The target is a 5' nucleotidase of the NT5C type from Dorea.

Target sequence: MKRWKVGLDVDDIIFSCNEYAVELTNNELHMIPPIQMDEITAWGPLGTRADLRLKYFNSKKFFETQPVLPGAVKFVHDLQEYGDVFFVTDVQQEYHGIRKSRLLELFPEIPEEHIIITPRKEEANVDVLLDDGIHNLRRTTAEYPVLMQRPWNVAEKNYVTVSGFEEFLAFMGSISI

Starting minibinder sequence: MSNLEDENFKEALRAAVKFKLRYDGSKIISFIESLGITLEEFEKFIRENMTEDETEKILKYIR

Predicted complex (target, then binder):
């Protein structure tokens, strides 16, 4: 039976990133009206008031406290039925230790060498890549680049797209026959 | 009208501008306009809250 090498992005797949930053911004600055997630039409700078959230992307505490997205732990567990899970994530060097430590704590069954922190995700040599970043999917050598739909990529139509963990697991089932 | 008296807002504004300088500063004008801040208010803010080097770089984006 085929065992896939399955690469998972971490920010906004396992850990809340943009949503957490927006929540913190709305709470700290008492934004009126609150910044809505549909305003986040790109990962980075937008040129809008939503860019006040960028403060948190340079905060050690932010990366230490990112919430785990609902269902992420069960998702990673269930995904192992289809293959070996790799985390393929890009964070600033000063946060590498934090990222690795949190993933190892959440997923002690995943080997440390399967945590790949790189700005060049194509180097990860995985068969399937689940990512919310179009630039990563465009560059990957993975046989199956899969888009996790988020507000910042809703216009993209060129990739297999899933809206959540259940759809991705269904996709994995479909290619594993 | 202006949240430039609020220390949390000032910190967030400073941090966002620094991020843009490192990443891509081309959208600084639209950002401050979206916040209801005039260019005059913003120039005063950067001169008072950022380094000379950072201020010089930002001024290239706004004139």
């Amino acid at each position: 039976m085929k065992r896939w090498k399955v690469g998972l992005d971490v920010d906004d797949i396992i850990f809340s990133c943009n949503e957490y930053a927006v929540e913190l911004t709305n709470n700290e600055l008492h934004m009126i009206p609150p910044i809505q997630m549909d305003e986040i039409t790109a990962w980075g700078p937008l040129g809008t008031r939503a860019d006040l959230r960028l403060k948190y992307f340079n905060s050690k505490k932010f990366f230490e406290t990112q919430p785990v997205l609902p269902g992420a732990v069960k998702f990673v567990h269930d995904l192992q039925e289809y293959g070996d899970v790799f985390f393929v994530t890009d964070v600033q060097q000063e946060y590498h230790g934090i990222r690795k430590s949190r993933l190892l704590e959440l997923f002690p069954e995943i080997p440390e060498e399967h945590i790949i922190i790189t700005p060049r995700k194509e180097e990860a040599n995985v068969d399937v890549l689940l990512d919310d970043g179009i630039h990563n999917l465009r560059r990957t050598t993975a046989e199956y680049p899969v888009l996790m739909q988020r507000p910042w990529n809703v216009a993209e139509k060129n990739y297999v797209t899933v809206s959540g963990f259940e759809e991705f697991l269904a996709f994995m089932g479909s290619i594993s026959i | 009208m202006s949240n430039l008296e609020d220390e949390n807002f000032k910190e967030a504004l400073r941090a966002a501008v620094k991020f843009k300088l490192r990443y891509d500063g081309s959208k600084i004008i639209s950002f401050i306009e979206s916040l209801g801040i005039t260019l005059e208010e913003f120039e005063k803010f950067i001169r008072e809250n950022m380094t000379e080097d950072e201020t010089e770089k930002i001024l290239k984006y706004i004139r």

All structures and binding outcomes here are in silico predictions, not measurements.

Problem: Is the F19Y mutant predicted to strengthen or weaken binding to the target?

Solution: Neither; predicted binding stays about the same. In the binder's first helix, Phe19 rests against target Pro45, Leu54 and Phe57. Tyrosine keeps the latter two contacts, while binder Arg22 loses its hydrogen bond to target Asn58. The added hydroxyl seems tolerated but brings no benefit, and the parent sequence stays.

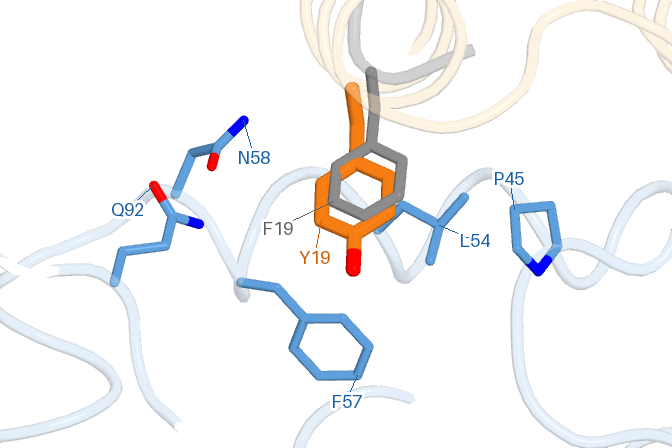
F19Y near target Pro45, Leu54 and Phe57, with the old side chain gray, the new one orange and target residues blue. The close-ups each come from a single predicted structure, whose polar contacts are dashed; the text goes by what most predictions agree on, which may be fewer bonds.

Problem: Could E11F give the binder a tighter hold on the target?

Solution: No, the predicted hold is looser. Glu11, in the first helix, only grazes target Lys55. Phenylalanine packs against that lysine, and the bond from binder Arg22 to target Asn58 disappears. The added packing may not repay the loss of a negative charge near a positive one.

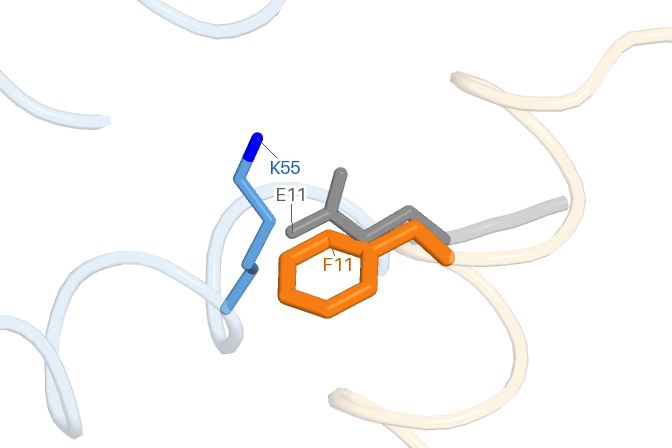
E11F beside target Lys55.

Problem: What does E11D do to the predicted strength of the complex?

Solution: Nothing notable. The shorter aspartate makes no lasting contact, even with target Lys55, and binder Arg22 trades its bond to target Asn58 for packing on Gln92. Retaining the charge may matter more here than touching the lysine.

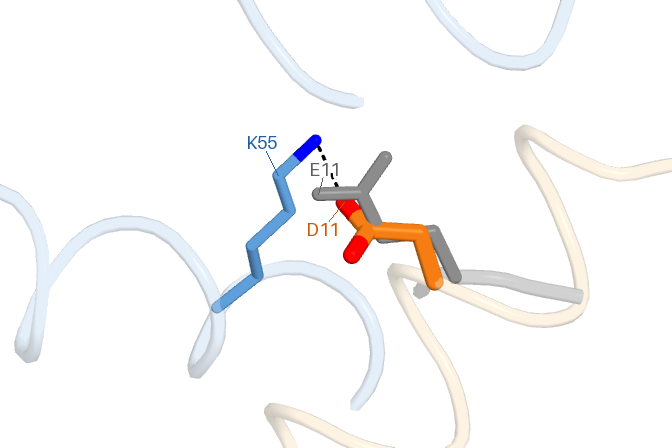
E11D with target Lys55.

Problem: Is F31W predicted to strengthen or weaken binding?

Solution: It is predicted to weaken it greatly. Phe31, in the binder's second helix, nestles against target Gly47, Thr48, Asp51 and Leu52, and its backbone hydrogen-bonds to that of Gly47. With tryptophan, no reliable bound arrangement emerges. The larger double ring plausibly cannot fit where the target's loop meets a helix.

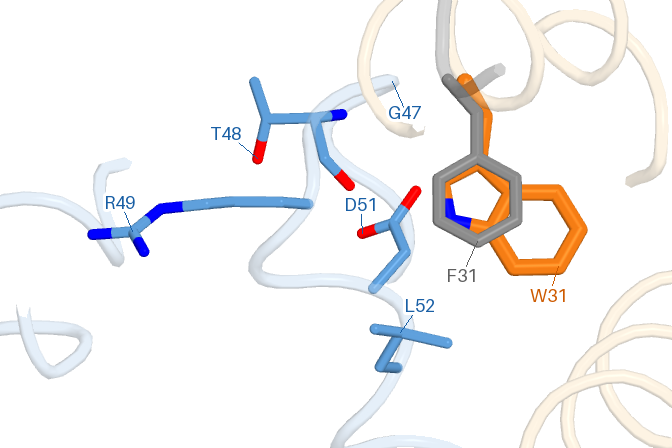
F31W with target Gly47, Thr48, Asp51 and Leu52.

Problem: Could F31L tighten the binder's hold?

Solution: No, a looser hold is expected. Leucine keeps the backbone bond and packing at target Gly47 but loses Thr48, Asp51 and Leu52. Other contacts rearrange, with binder Ala12 moving from target Leu29 to Leu52 and binder Lys27 leaving target Leu46. Leucine is hydrophobic but apparently cannot cover the surface that a flat phenyl ring does.

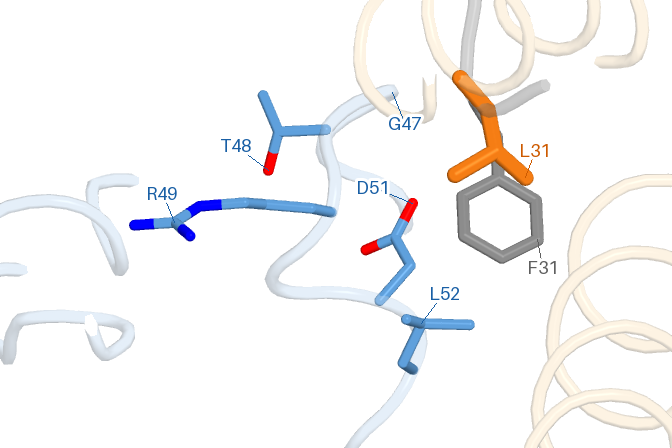
F31L with target Gly47, Thr48, Asp51 and Leu52.

Problem: What does K27I do to the modelled strength of the complex?

Solution: It weakens it. Lys27, in the loop between the binder's first two helices, lies along target Leu46 and Gly47. Isoleucine touches Pro45 and Gly47 instead, and binder Ala12 again slips from target Leu29 to Leu52. A long, flexible side chain may follow this target loop better than a branched one.

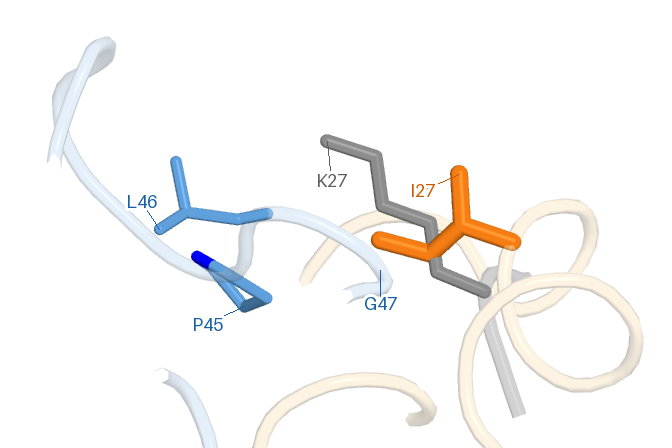
K27I beside target Pro45, Leu46 and Gly47.

Problem: Is the L35Y mutant predicted to bind more strongly or more weakly?

Solution: More weakly, in the prediction. Leu35, in the second helix, packs against target Arg49 and Leu52. Tyrosine instead contacts Gly47 and Asp51, hydrogen-bonding to the latter, and the binder shifts on the target. Binder Phe9 loses target Leu52, and binder Lys20 stops packing on Asp51. The new bond probably cannot make up for the disturbed fit.

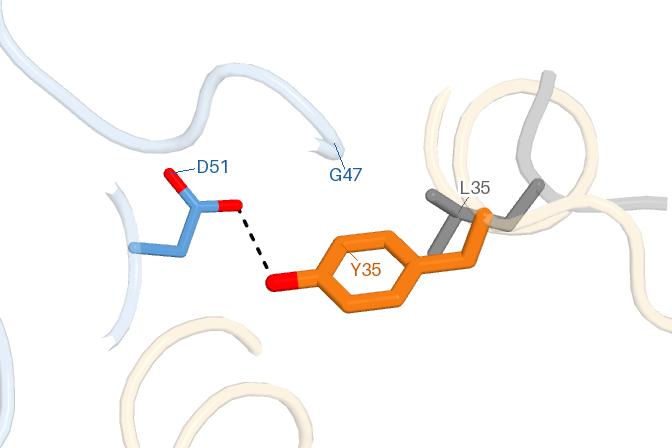
L35Y with target Gly47 and Asp51, the old binder superimposed on the new pose.

Problem: Could E11V give the binder a firmer grip?

Solution: No, the computed grip is looser. Like glutamate, valine only brushes target Lys55. Binder Arg22 moves from target Asn58 to Gln92, but it also does so with the harmless aspartate. Both uncharged replacements fare worse, which suggests that an acid helps at position 11.

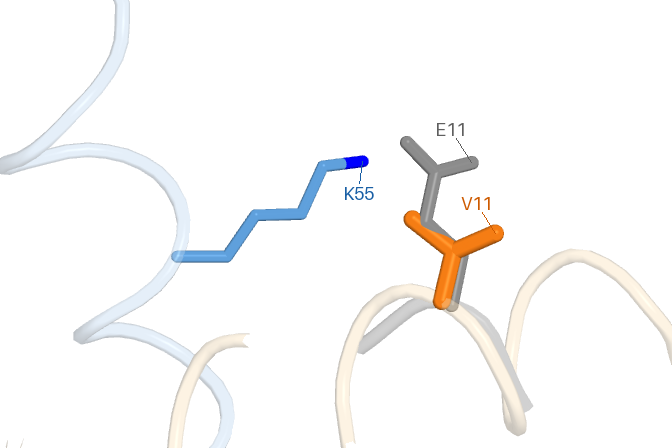
E11V beside target Lys55.

Problem: What is S34H expected to do to the strength of the complex?

Solution: Nothing notable. Ser34, in the second helix, touches target Thr48 and hydrogen-bonds to the backbone of Arg49. Histidine preserves both interactions and adds packing on Arg49, while binder Lys27 gains a bond to the backbone of target Pro45. The site seems to accept a larger polar residue without rewarding it.

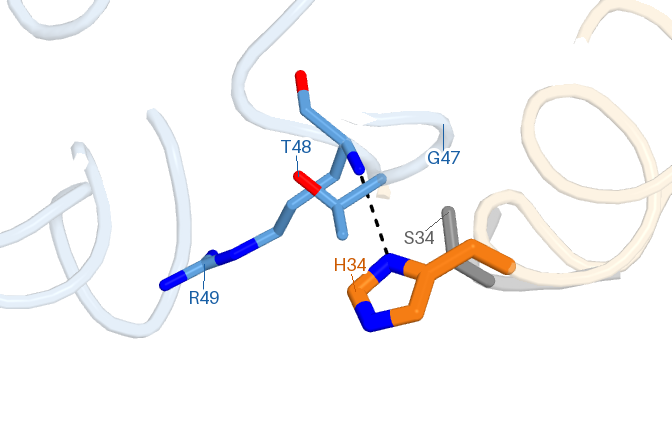
S34H with target Gly47, Thr48 and Arg49.

Problem: Is R22Y predicted to strengthen or weaken binding?

Solution: Neither; predicted binding is about level with the parent sequence. Arg22, in the first helix, hydrogen-bonds to target Asn58. Tyrosine packs on target Gln92 instead, and binder Phe19 loses target Pro45. The bond to Asn58 appears dispensable, perhaps because it competes with water.

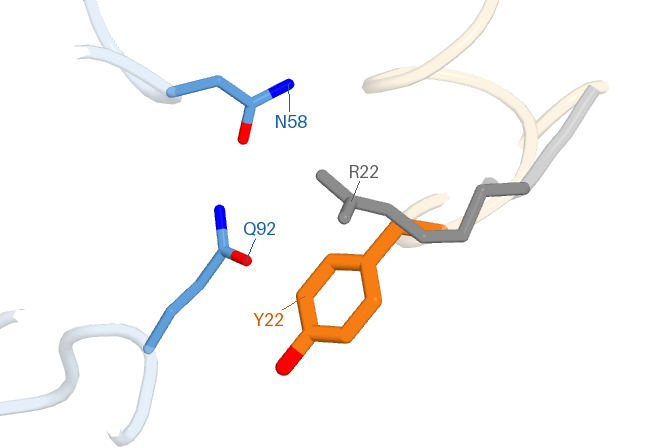
R22Y with target Asn58 and Gln92.

Problem: Could F31V give the binder a tighter hold?

Solution: No, the predicted hold is far looser. The model cannot place this mutant on the target with confidence. Valine is probably too short to replace the ring's packing across target Gly47, Thr48, Asp51 and Leu52. With larger and smaller residues both faring poorly, this site appears selective for shape.

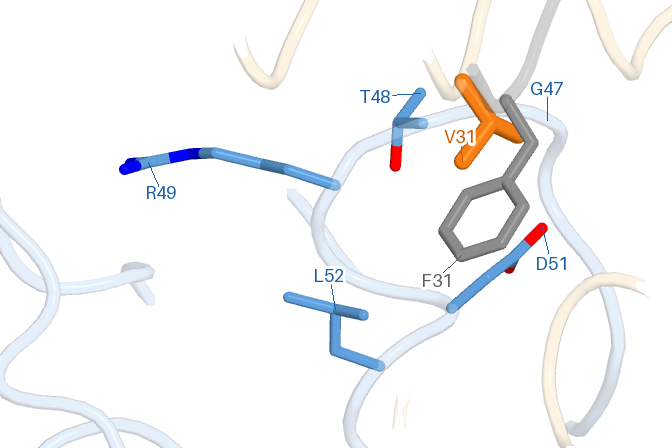
F31V with target Gly47, Thr48, Asp51 and Leu52.

Problem: What does A12H do to the predicted strength of the complex?

Solution: It strengthens it. Ala12, in the first helix, touches only target Leu29. Histidine reaches Thr25, Leu29, Leu52, Lys55 and Tyr56, and hydrogen-bonds to Glu28, Tyr56 and the backbone of Leu52. Its ring likely fills space that alanine leaves empty between target helices, while its nitrogens find polar partners. Although binder Arg22 loses its bond to target Asn58, this mutant becomes the parent sequence.

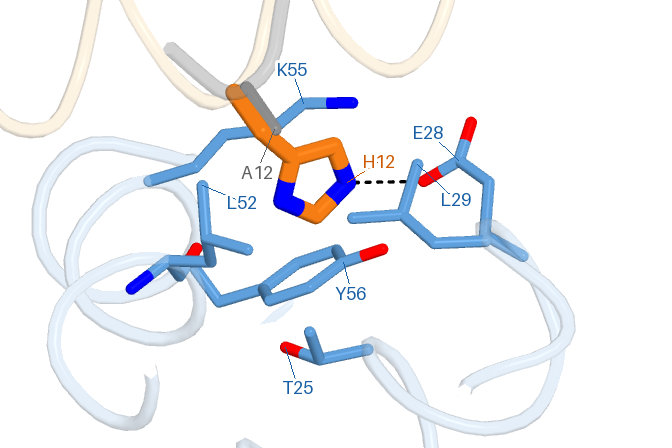
A12H among target Thr25, Glu28, Leu29, Leu52, Lys55 and Tyr56.

Problem: Is D24L predicted to strengthen or weaken binding?

Solution: It is predicted to weaken it greatly. Asp24, in the binder's loop, only skims target Pro45, and leucine makes no persistent contact. Binder Tyr23 gains packing on Pro45, but hydrogen bonds from binder His12 to target Tyr56 and from binder Arg22 to target Gln92 vanish. These changes hardly explain so large a drop; aspartate may help shape the loop.

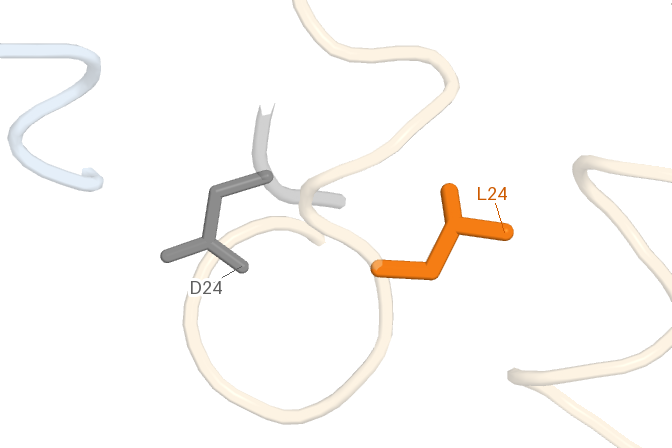
D24L, with the old binder superimposed on the new pose and no target residue near enough to draw.

Problem: Could F19T give the binder a tighter hold?

Solution: Yes, a tighter hold is predicted. Threonine gives up the ring's contacts with target Pro45 and Phe57, keeps Leu54 and adds Asn58. Binder Lys20 now packs on Leu54, binder Arg22 regains its bond to Asn58, and binder Asn8 swaps packing on target Glu28 for a bond to its backbone. Binder Glu11 stops packing on target Lys55, and binder His12 loses its bond to target Tyr56. A small polar residue may let the helix settle better than either aromatic does. This mutant, carrying A12H and F19T, becomes the parent sequence.

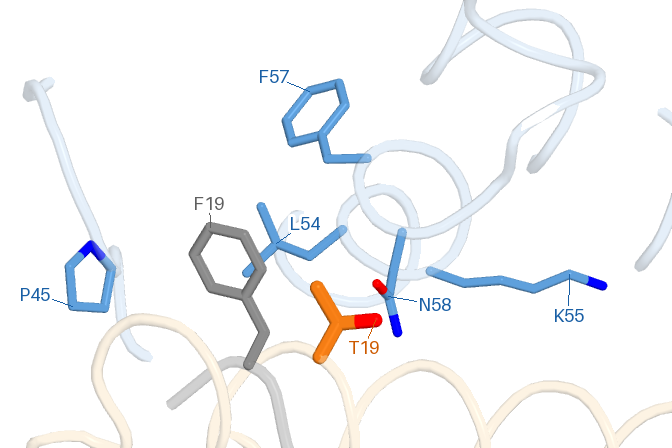
F19T with target Pro45, Leu54, Phe57 and Asn58.

Problem: What does T51S do to the computed strength of the complex?

Solution: Nothing notable. Binder position 51 lies in a loop, where neither threonine nor serine makes a stable contact with the target. Removing a methyl group away from the interface would be expected to matter little.

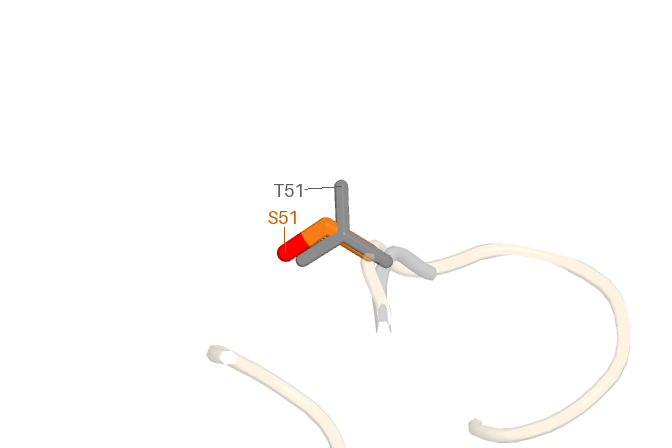
T51S, with no target residue near enough to draw.

Problem: Is S30A predicted to strengthen or weaken binding?

Solution: Neither; predicted binding holds about steady. Ser30, in the second helix, packs on target Gly47 and hydrogen-bonds to its backbone. Alanine keeps only the packing, suggesting that a small side chain suffices without the hydroxyl.

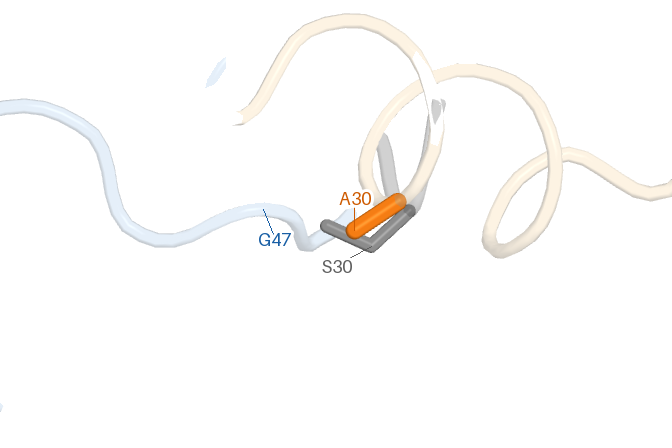
S30A beside target Gly47.

Problem: Could F31L tighten the hold of the parent sequence that carries His12 and Thr19?

Solution: No, the modelled hold is far looser. Leucine retains the backbone bond and packing at target Gly47 but loses Asp51 and Leu52. Binder Thr19 also leaves target Asn58, and binder Lys20 leaves target Leu54. Gains elsewhere, including a salt bridge from binder Glu11 to target Lys55, do not compensate. The phenyl ring seems important in both backgrounds.

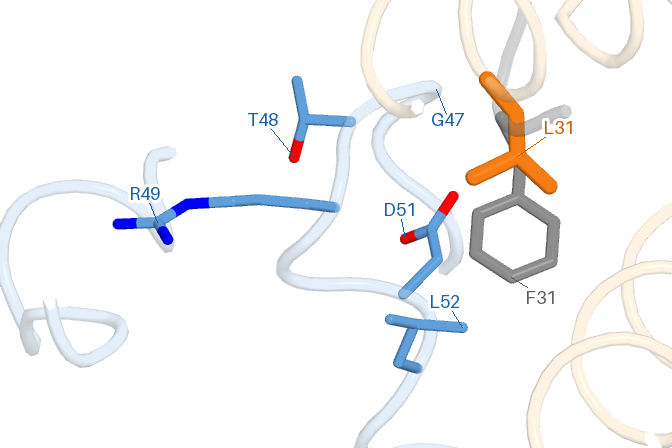
F31L with target Gly47, Thr48, Asp51 and Leu52.

The best design carries just two substitutions, A12H and F19T. It is predicted to bind far better than the starting design, with a confidently modelled interface.

Final sequence: MSNLEDENFKEHLRAAVKTKLRYDGSKIISFIESLGITLEEFEKFIRENMTEDETEKILKYIR

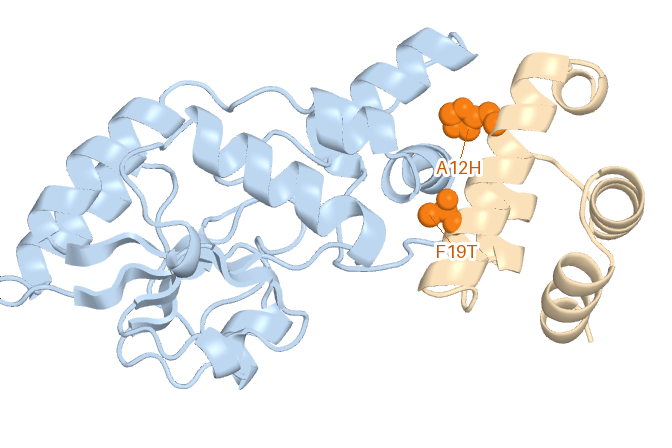
The whole final complex, with the target pale blue, the binder pale orange and the side chains that differ from the start as orange spheres.

Against this target, the predictions favor two anchors on the binder. One is histidine at 12, a polar ring that packs among target Thr25, Leu29, Leu52, Lys55 and Tyr56 and hydrogen-bonds to Glu28 and the Leu52 backbone. The other is phenylalanine at 31, covering target Gly47, Asp51 and Leu52. Around them, the predictions favor small, polar threonine at binder position 19, an acid at 11, aspartate at 24, flexible lysine at 27 along the target's loop, and leucine at 35 against target Arg49 and Leu52. Binder Lys20 forms a salt bridge with target Asp51, though its contribution is untested. Binder positions 22, 30, 34 and 51 each tolerate the alternative tried.

The predictions argue against resizing Phe31, putting bulky tyrosine at 35, or replacing the charged residues at 11, 24 and 27 with hydrophobic ones. Extra contacts alone do not ensure better predicted binding, and a residue that hardly meets the target can still matter.